The target was bacterial flavodoxin.

Target sequence: MAKAIVIYGSTTGSTEELSGSVVEGLTEGGLEVTLKNVVDANVNELKDYEVIVLGSSTWEEGELQDDFIDFHDKMKDVSLTDKKSAVFGLGDSDGYPDTFCKAVDILEEKLKECGAKLIIEGLKIDGDIDDQASNKAKEWALKIAKSI

Starting binder sequence: MTLEEKKAKVKEIYDKHVPEILEQANKFIKKGDETGDEEELRKAGKYARKQIEVIVQEAEKKFNDIEVMRFINKKVKKLYHRIMDKVREVRKKR

Structure prediction before any mutation:
């Protein structure tokens, strides 16, 4: 029974909503899932899970969600060798084409630096969250669970 | 209460906050424009993000309904983008 953690950084709740769909897909695929807002998470607990999923929307000119910034910095001190990982996030390609979902890229780079394996292409949701985005996230997460 | 009635109630929350948010964000932007201080422009963005979070939290406290929360989320993101468009206009001057 593989354990997964889903950690999200959310300002307006869109990323939080999307994370719920990710949890649904992972759970349907047979994983035991813990979901945390990044403000409640500690980098040292990442080692307790076989699967690590991070989610952040992109703000400013290509930055992480505000609460995720400190967590991302603290990850530099953690080894995640042999851990499987994936990243999701929201962006706005019409308003910010040059920095579209850059938060996803930032978190993927950090996970690789920690020694984790990115097992699926990052999920980049463009625009507002709706039922289509939620279904896409669930399907994406189910693929993660089936690959474990 | 109907979904449209709930949306109207959270729109009232949004409308009540918007004038002050725009006024304060514009003060940061104007100061950044006048002084060339990038930090003042970053304050505008940070302030806007904090204020839209406050609006969403007030709406959530009133109604815990996914369609209502999606509705207010769209409105506050448009407000943020409106402020950031002005920030980008100032940045383009350099």
């Amino acid at each position: 029974m593989a354990k997964a953690i889903v950690i999200y950084g959310s300002t307006t709740g869109s990323t939080e909503e999307l994370s719920g769909s990710v949890v649904e897909g992972l759970t349907e695929g047979g994983l035991e899932v813990t979901l945390k807002n990044v403000v409640d998470a500690n980098v040292n607990e990442l080692k307790d899970y076989e699967v690590i999923v991070l989610g952040s929307s992109t703000w400013e000119e290509g930055e992480l969600q505000d609460d995720f910034i400190d967590f991302h910095d603290k990850m530099k001190d953690v080894s995640l060798t042999d851990k499987k990982s994936a990243v999701f996030g929201l962006g706005d390609s019409d308003g910010y084409p040059d920095t579209f979902c850059k938060a996803v890229d930032i978190l993927e780079e950090k996970l690789k630096e920690c020694g984790a394996k990115l097992i699926i292409e990052g999920l980049k949701i463009d625009g507002d969250i709706d039922d289509q985005a939620s279904n896409k996230a669930k399907e994406w997460a189910l693929k993660i669970a089936k690959s474990i | 209460m109907t979904l449209e009635e709930k949306k109207a109630k959270v729109k009232e929350i949004y409308d009540k906050h918007v004038p002050e948010i725009l006024e304060q964000a514009n003060k940061f932007i104007k100061k950044g424009d006048e002084t060339g201080d990038e930090e003042e422009l970053r304050k505008a963005g940070k302030y806007a993000r904090k204020q839209i979070e406050v609006i969403v939290q007030e709406a959530e406290k009133k109604f815990n309904d996914i369609e209502v929360m999606r509705f207010i989320n769209k409105k506050v993101k448009k407000l943020y983008h409106r402020i950031m468009d002005k920030v980008r206009e100032v940045r383009k001057k350099r």

All structures and binding outcomes below were predicted computationally, and none was measured experimentally.

## Trial 1: Val56 and Tyr80

Binder Val56 and Tyr80 were both changed to Thr. Val56 had rested against target Thr12, while Tyr80 lay on Trp59 and hydrogen-bonded to the Glu60 backbone. With these edits, predicted binding went down. Thr56 still met Thr12, but Thr80 only grazed Tyr96. Losing the aromatic contact with Trp59 was a plausible cause, although neither edit was tested alone.

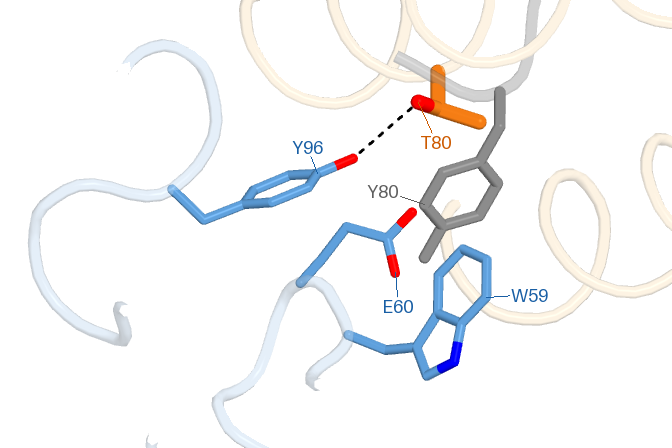
Tyr80 to Thr near target Trp59, Glu60 and Tyr96, with the old side chain in gray, the new one in orange and target residues in blue. Dashes in these pictures mark polar contacts in a single prediction; the text counts only contacts that most of the models share.

## Trial 2: Arg70 and Lys77

Binder Arg70 was changed to Tyr and Lys77 to Ile. Arg70 had formed salt bridges with target Glu17 and Asp131, and Lys77 had hydrogen-bonded to Ser14. The variant was predicted to bind far worse and could not be placed reliably. Removing positive charge opposite an acidic surface probably contributed.

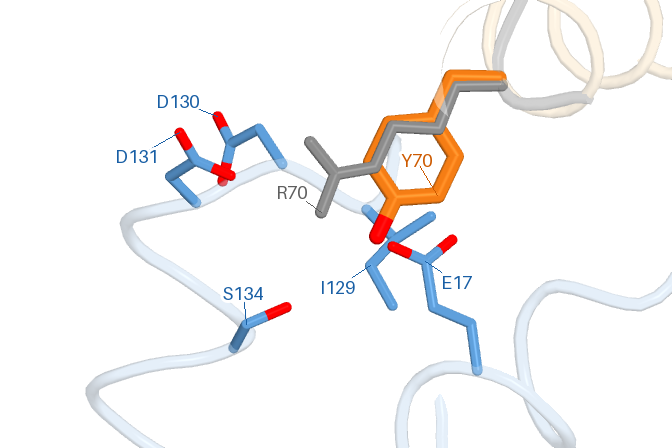
Arg70 to Tyr, laid onto the earlier design's pose, near target Glu17, Asp130 and Asp131.

## Trial 3: Glu53

Binder Glu53, which touched target Thr11 and sat near the like-charged Asp67, was changed to Gln. The edit appeared to help predicted binding and entered the parent sequence, the best design so far. Gln53 kept the Thr11 contact and hydrogen-bonded to its backbone. The neutral amide likely relieved repulsion while supplying a hydrogen-bond donor.

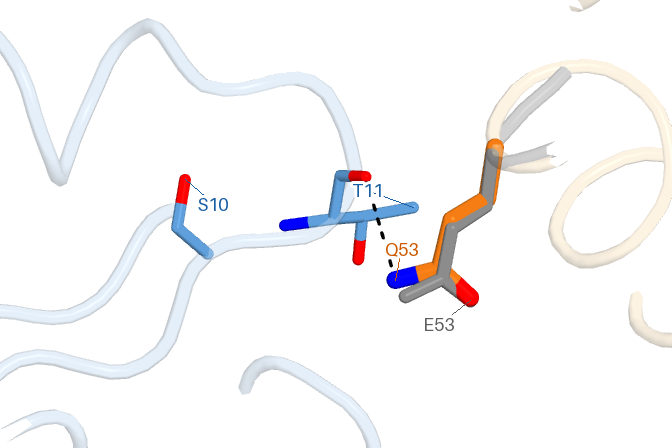
Glu53 to Gln beside target Ser10 and Thr11.

## Trial 4: Asn73

Binder Asn73 was changed to Ala. It had hydrogen-bonded to target Ser14 and to the side chain and backbone of Thr12. Against the parent sequence, the computed outcome was negative for binding. Ala73 made only marginal contact with Thr12, and the binder shifted, breaking the salt bridges from its Arg42 to target Glu63 and its Arg49 to target Glu60. In this background, Asn73 apparently helped hold the pose.

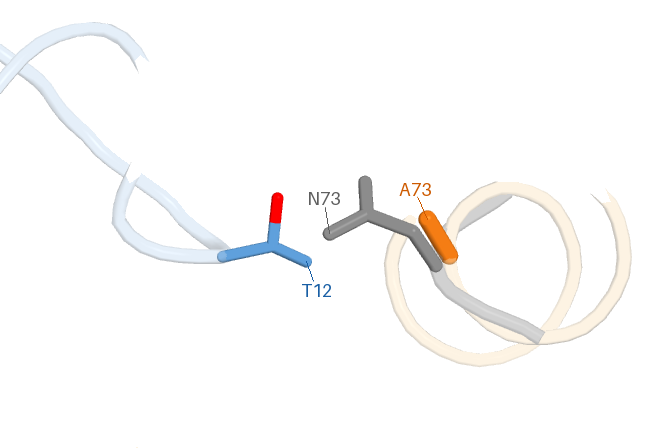
Asn73 to Ala beside target Thr12, with the old binder laid onto the new pose.

## Trial 5: Glu60 and Met84

Binder Glu60, which had no stable target contact, was changed to Lys, and Met84, which brushed target Glu60 and Tyr96, to Arg. Predicted binding went up, and both edits joined the parent sequence. Lys60 formed a salt bridge with target Glu16, and Arg84 lay against Tyr96. Binder Gln53 now hydrogen-bonded to target Asp67 and the Ser10 backbone in place of Thr11. Added positive charge plausibly suited the acidic target, but the gain could not be assigned to either edit.

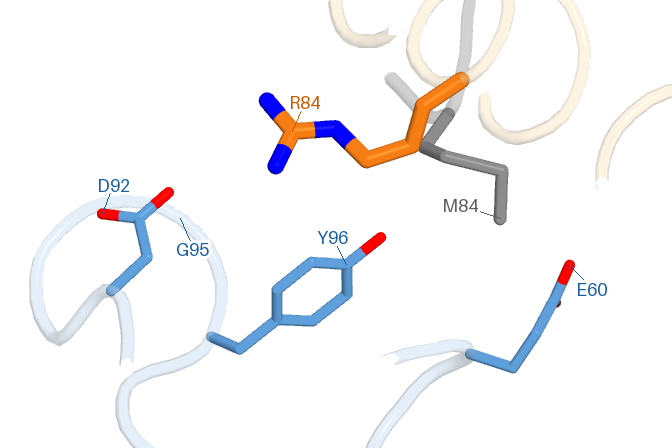
Met84 to Arg near target Glu60, Asp92, Gly95 and Tyr96.

## Trial 6: Gly45

Binder Gly45, in slight contact with target Glu60, was changed to Phe. The binder was predicted to bind about as well as before, and the edit was not kept. Phe45 and binder Tyr80 engaged Glu60, but Arg49 no longer pressed against it and Arg84 left target Tyr96. The gains and losses may have cancelled.

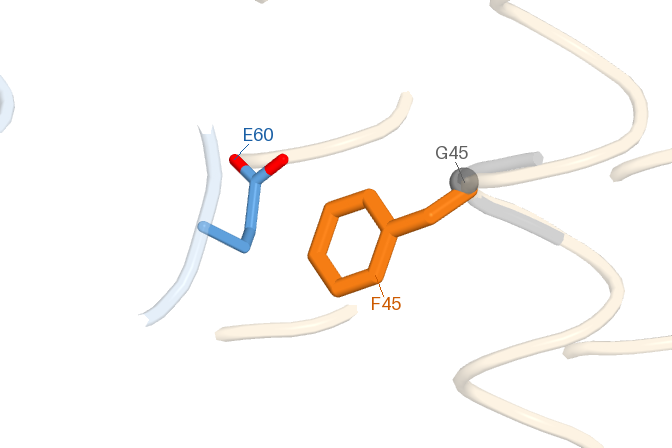
Gly45 to Phe beside target Glu60.

## Trial 7: Arg91

Binder Arg91, by then only skimming target Glu60, was changed to Tyr. The edit appeared to hurt predicted binding. Tyr91 found no lasting partner, and binder Arg88 lost its hydrogen bond to the target Gly95 backbone, although Tyr80 and Arg84 gained hydrogen bonds. The arginine may have provided longer-range attraction to the acidic loop.

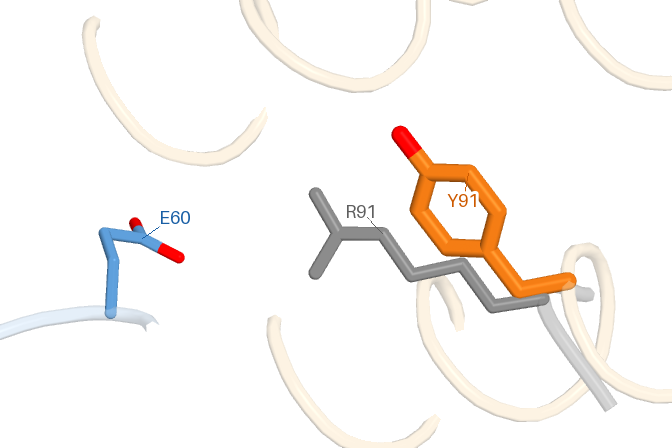
Arg91 to Tyr near target Glu60.

## Trial 8: Arg70 and Lys77

Binder Arg70 was changed to Glu and Lys77 to Arg. Arg70 had paired with target Glu17 and Asp131, and Lys77 now paired with Asp128. The computed outcome was strongly negative for binding, with no dependable pose. Because position 77 stayed positive, placing an acid among the target's acids at position 70 was the likelier cause, though it was not isolated.

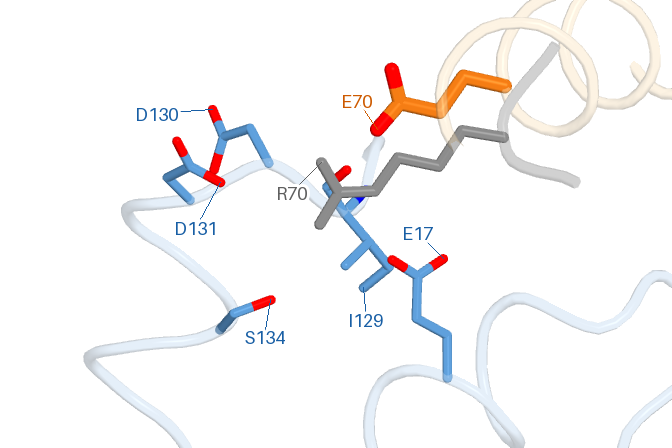
Arg70 to Glu near target Glu17, Asp130 and Asp131.

## Trial 9: Arg42 and Arg49

Binder Arg42 was changed to Gln and Arg49 to Glu. Arg42 had paired with target Glu63, while Arg49 lay against Thr11 and Trp59 and formed salt bridges with Glu60 and Asp66. Predicted binding fell sharply. Gln42 had no consistent contact, and Glu49 stayed on Trp59 but faced the negative charge of Glu60. A new salt bridge from binder Lys46 to target Asp66 apparently could not offset the lost attraction and added repulsion.

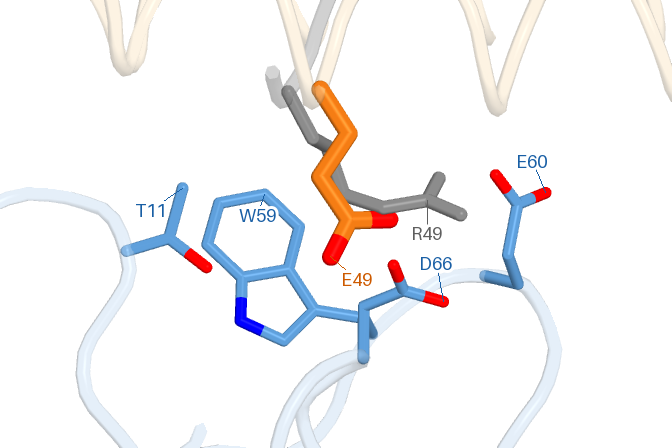
Arg49 to Glu near target Thr11, Trp59, Glu60 and Asp66.

## Trial 10: Ile66

Binder Ile66, which rested on target Glu17, was changed to Phe. The resulting binder was predicted to bind worse. Phe66 touched the same residue and nothing changed elsewhere, so the contacts did not explain the decline.

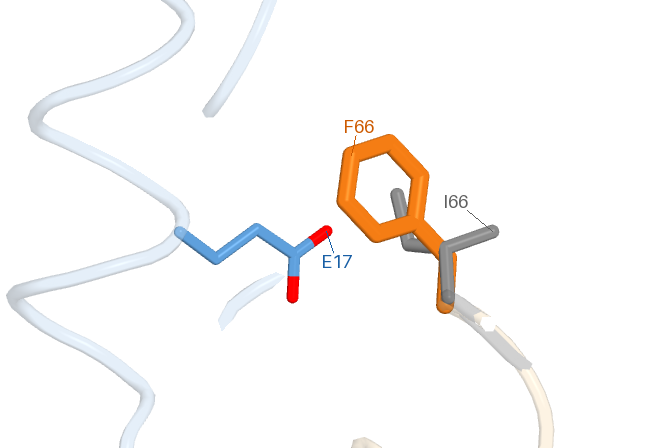
Ile66 to Phe beside target Glu17.

## Trial 11: Lys77

Binder Lys77, the salt-bridge partner of target Asp128, was changed to Met. This appeared to weaken predicted binding. Met77 settled against target Trp59, and binder Lys74 also lost touch with Asp128. The hydrophobic contact was probably a poor substitute for the charge pair.

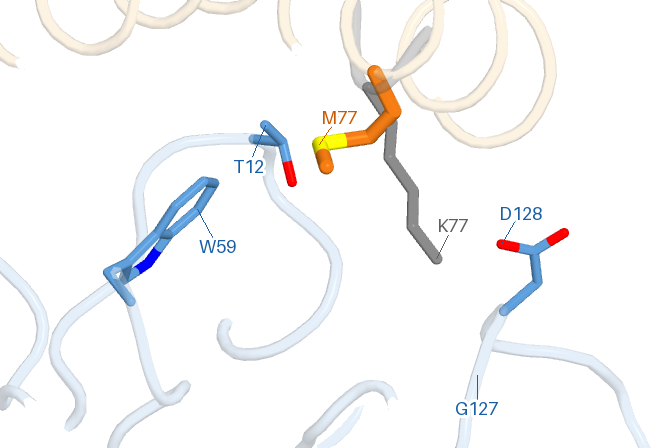
Lys77 to Met near target Trp59 and Asp128.

## Trial 12: Arg70 and Arg88

Binder Arg70, paired with target Glu17 and Asp131, was changed to Thr. Arg88, which paired with target Glu61 and hydrogen-bonded to the Gly95 backbone, was changed to Pro. The computed outcome was far worse for binding than the parent sequence, and no reliable pose emerged. Both edits removed salt bridges, and proline may also have distorted the helix, so either could have been responsible.

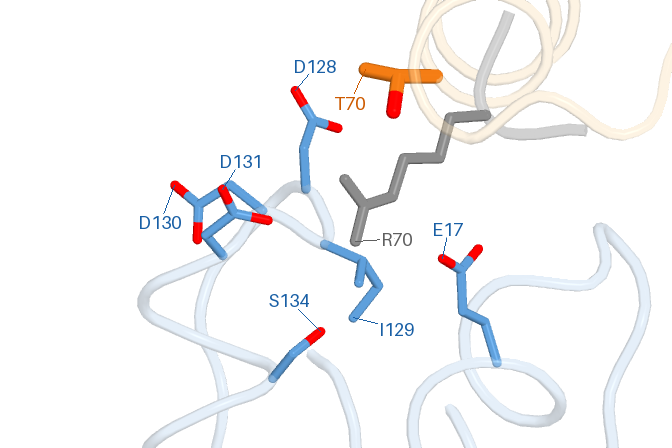
Arg70 to Thr near target Glu17, Asp130 and Asp131.

## Trial 13: Asn73

Binder Asn73 to Ala was tried again, now alongside Lys60 and Arg84. Here Asn73 touched target Gly13 and hydrogen-bonded only to the Thr12 backbone. Predicted binding rose, and the edit entered the parent sequence. Ala73 fitted against Thr12, and binder Lys50 gained a salt bridge with target Asp67. In contrast to trial 4, Asn73 had less hydrogen bonding to lose, and the edits from trial 5 may have steadied the pose enough for a small nonpolar group to fit.

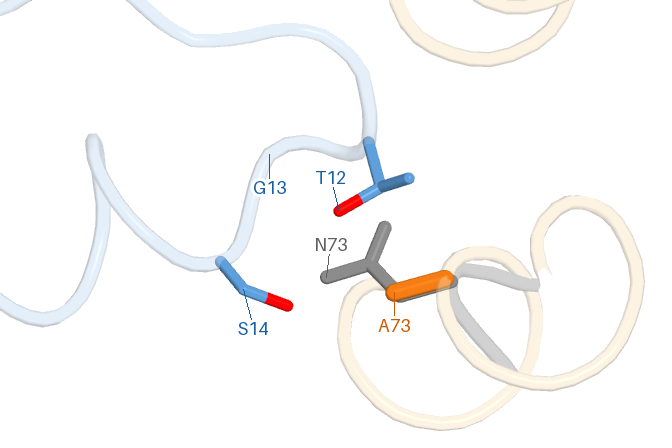
Asn73 to Ala near target Thr12, Gly13 and Ser14.

## Trial 14: Lys77

Binder Lys77, still paired with target Asp128, was changed to Glu. The binder ended up with much weaker predicted binding. Glu77 lay against target Trp59 and close to the like-charged Asp92, and binder Arg84 lost contact with Tyr96. Together with trial 11, this suggested that removing the positive charge was costly and reversing it more so.

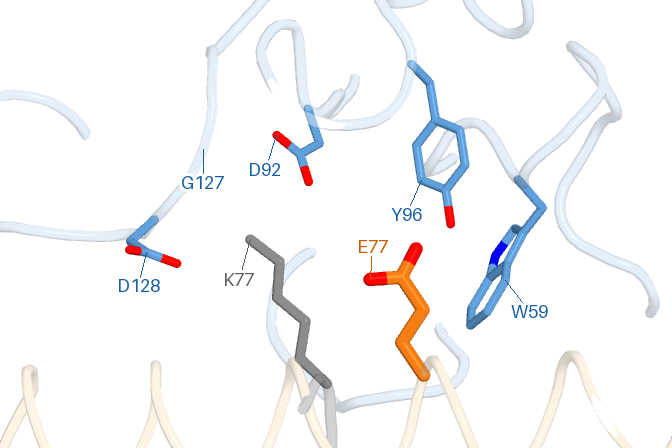
Lys77 to Glu near target Trp59, Asp92 and Asp128.

## Trial 15: Arg49

Binder Arg49, which lay on target Thr11 and Trp59 and paired with Glu60 and Asp66, was changed to Phe. The edit appeared to damage predicted binding severely, leaving the binder's placement uncertain. A ring could offer packing but no salt bridges, so, consistent with trial 9, this site probably needed positive charge.

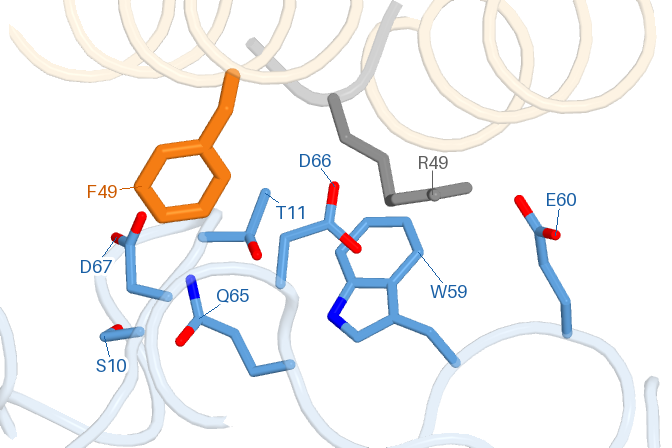
Arg49 to Phe near target Thr11, Trp59, Glu60 and Asp66.

## Final design

The best design came from trial 13 and carried Glu53 to Gln, Glu60 to Lys, Asn73 to Ala and Met84 to Arg. It was predicted to bind far better than the starting binder, with a confidently modelled interface.

Final binder sequence: MTLEEKKAKVKEIYDKHVPEILEQANKFIKKGDETGDEEELRKAGKYARKQIQVIVQEAKKKFNDIEVMRFIAKKVKKLYHRIRDKVREVRKKR

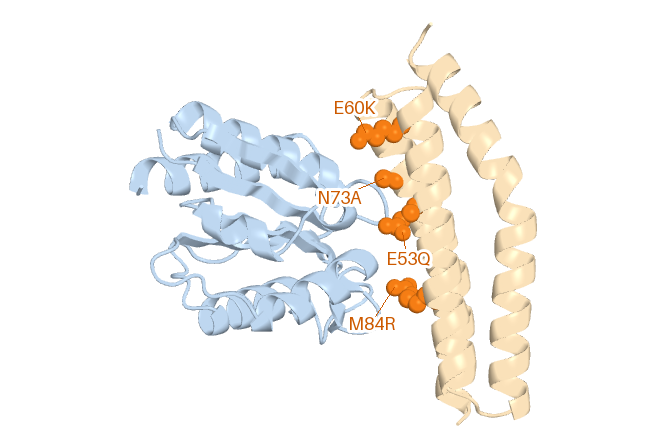
The final complex, with the target in pale blue, the binder in pale orange and side chains that differ from the start as orange spheres.

## What the predictions favored

The predictions favored long, positively charged binder side chains facing flavodoxin's acidic residues. Single edits supported Arg49, opposite target Glu60 and Asp66, Lys77, opposite Asp128, and the more peripheral Arg91. Arg70, between target Glu17 and Asp131, also appeared important, although it was only changed in paired edits. Binder Arg42, Lys50, Lys60 and Arg88 extended the pattern to target Glu63, Asp67, Glu16 and Glu61, respectively.

Around target Ser10 to Thr12, the favored design used a neutral hydrogen-bonding Gln53 and nonpolar Ile52, Val56, Val76 and Ala73, the last helping only once Lys60 and Arg84 were present. Binder Tyr80 and Arg84 covered target Trp59 and Tyr96.

The predictions disfavored acids at binder positions 53 and 77, and probably 49 and 70, as well as hydrophobic replacements for salt-bridging residues. Aromatic rings introduced at positions 45, 49, 66 and 91 brought no predicted gain.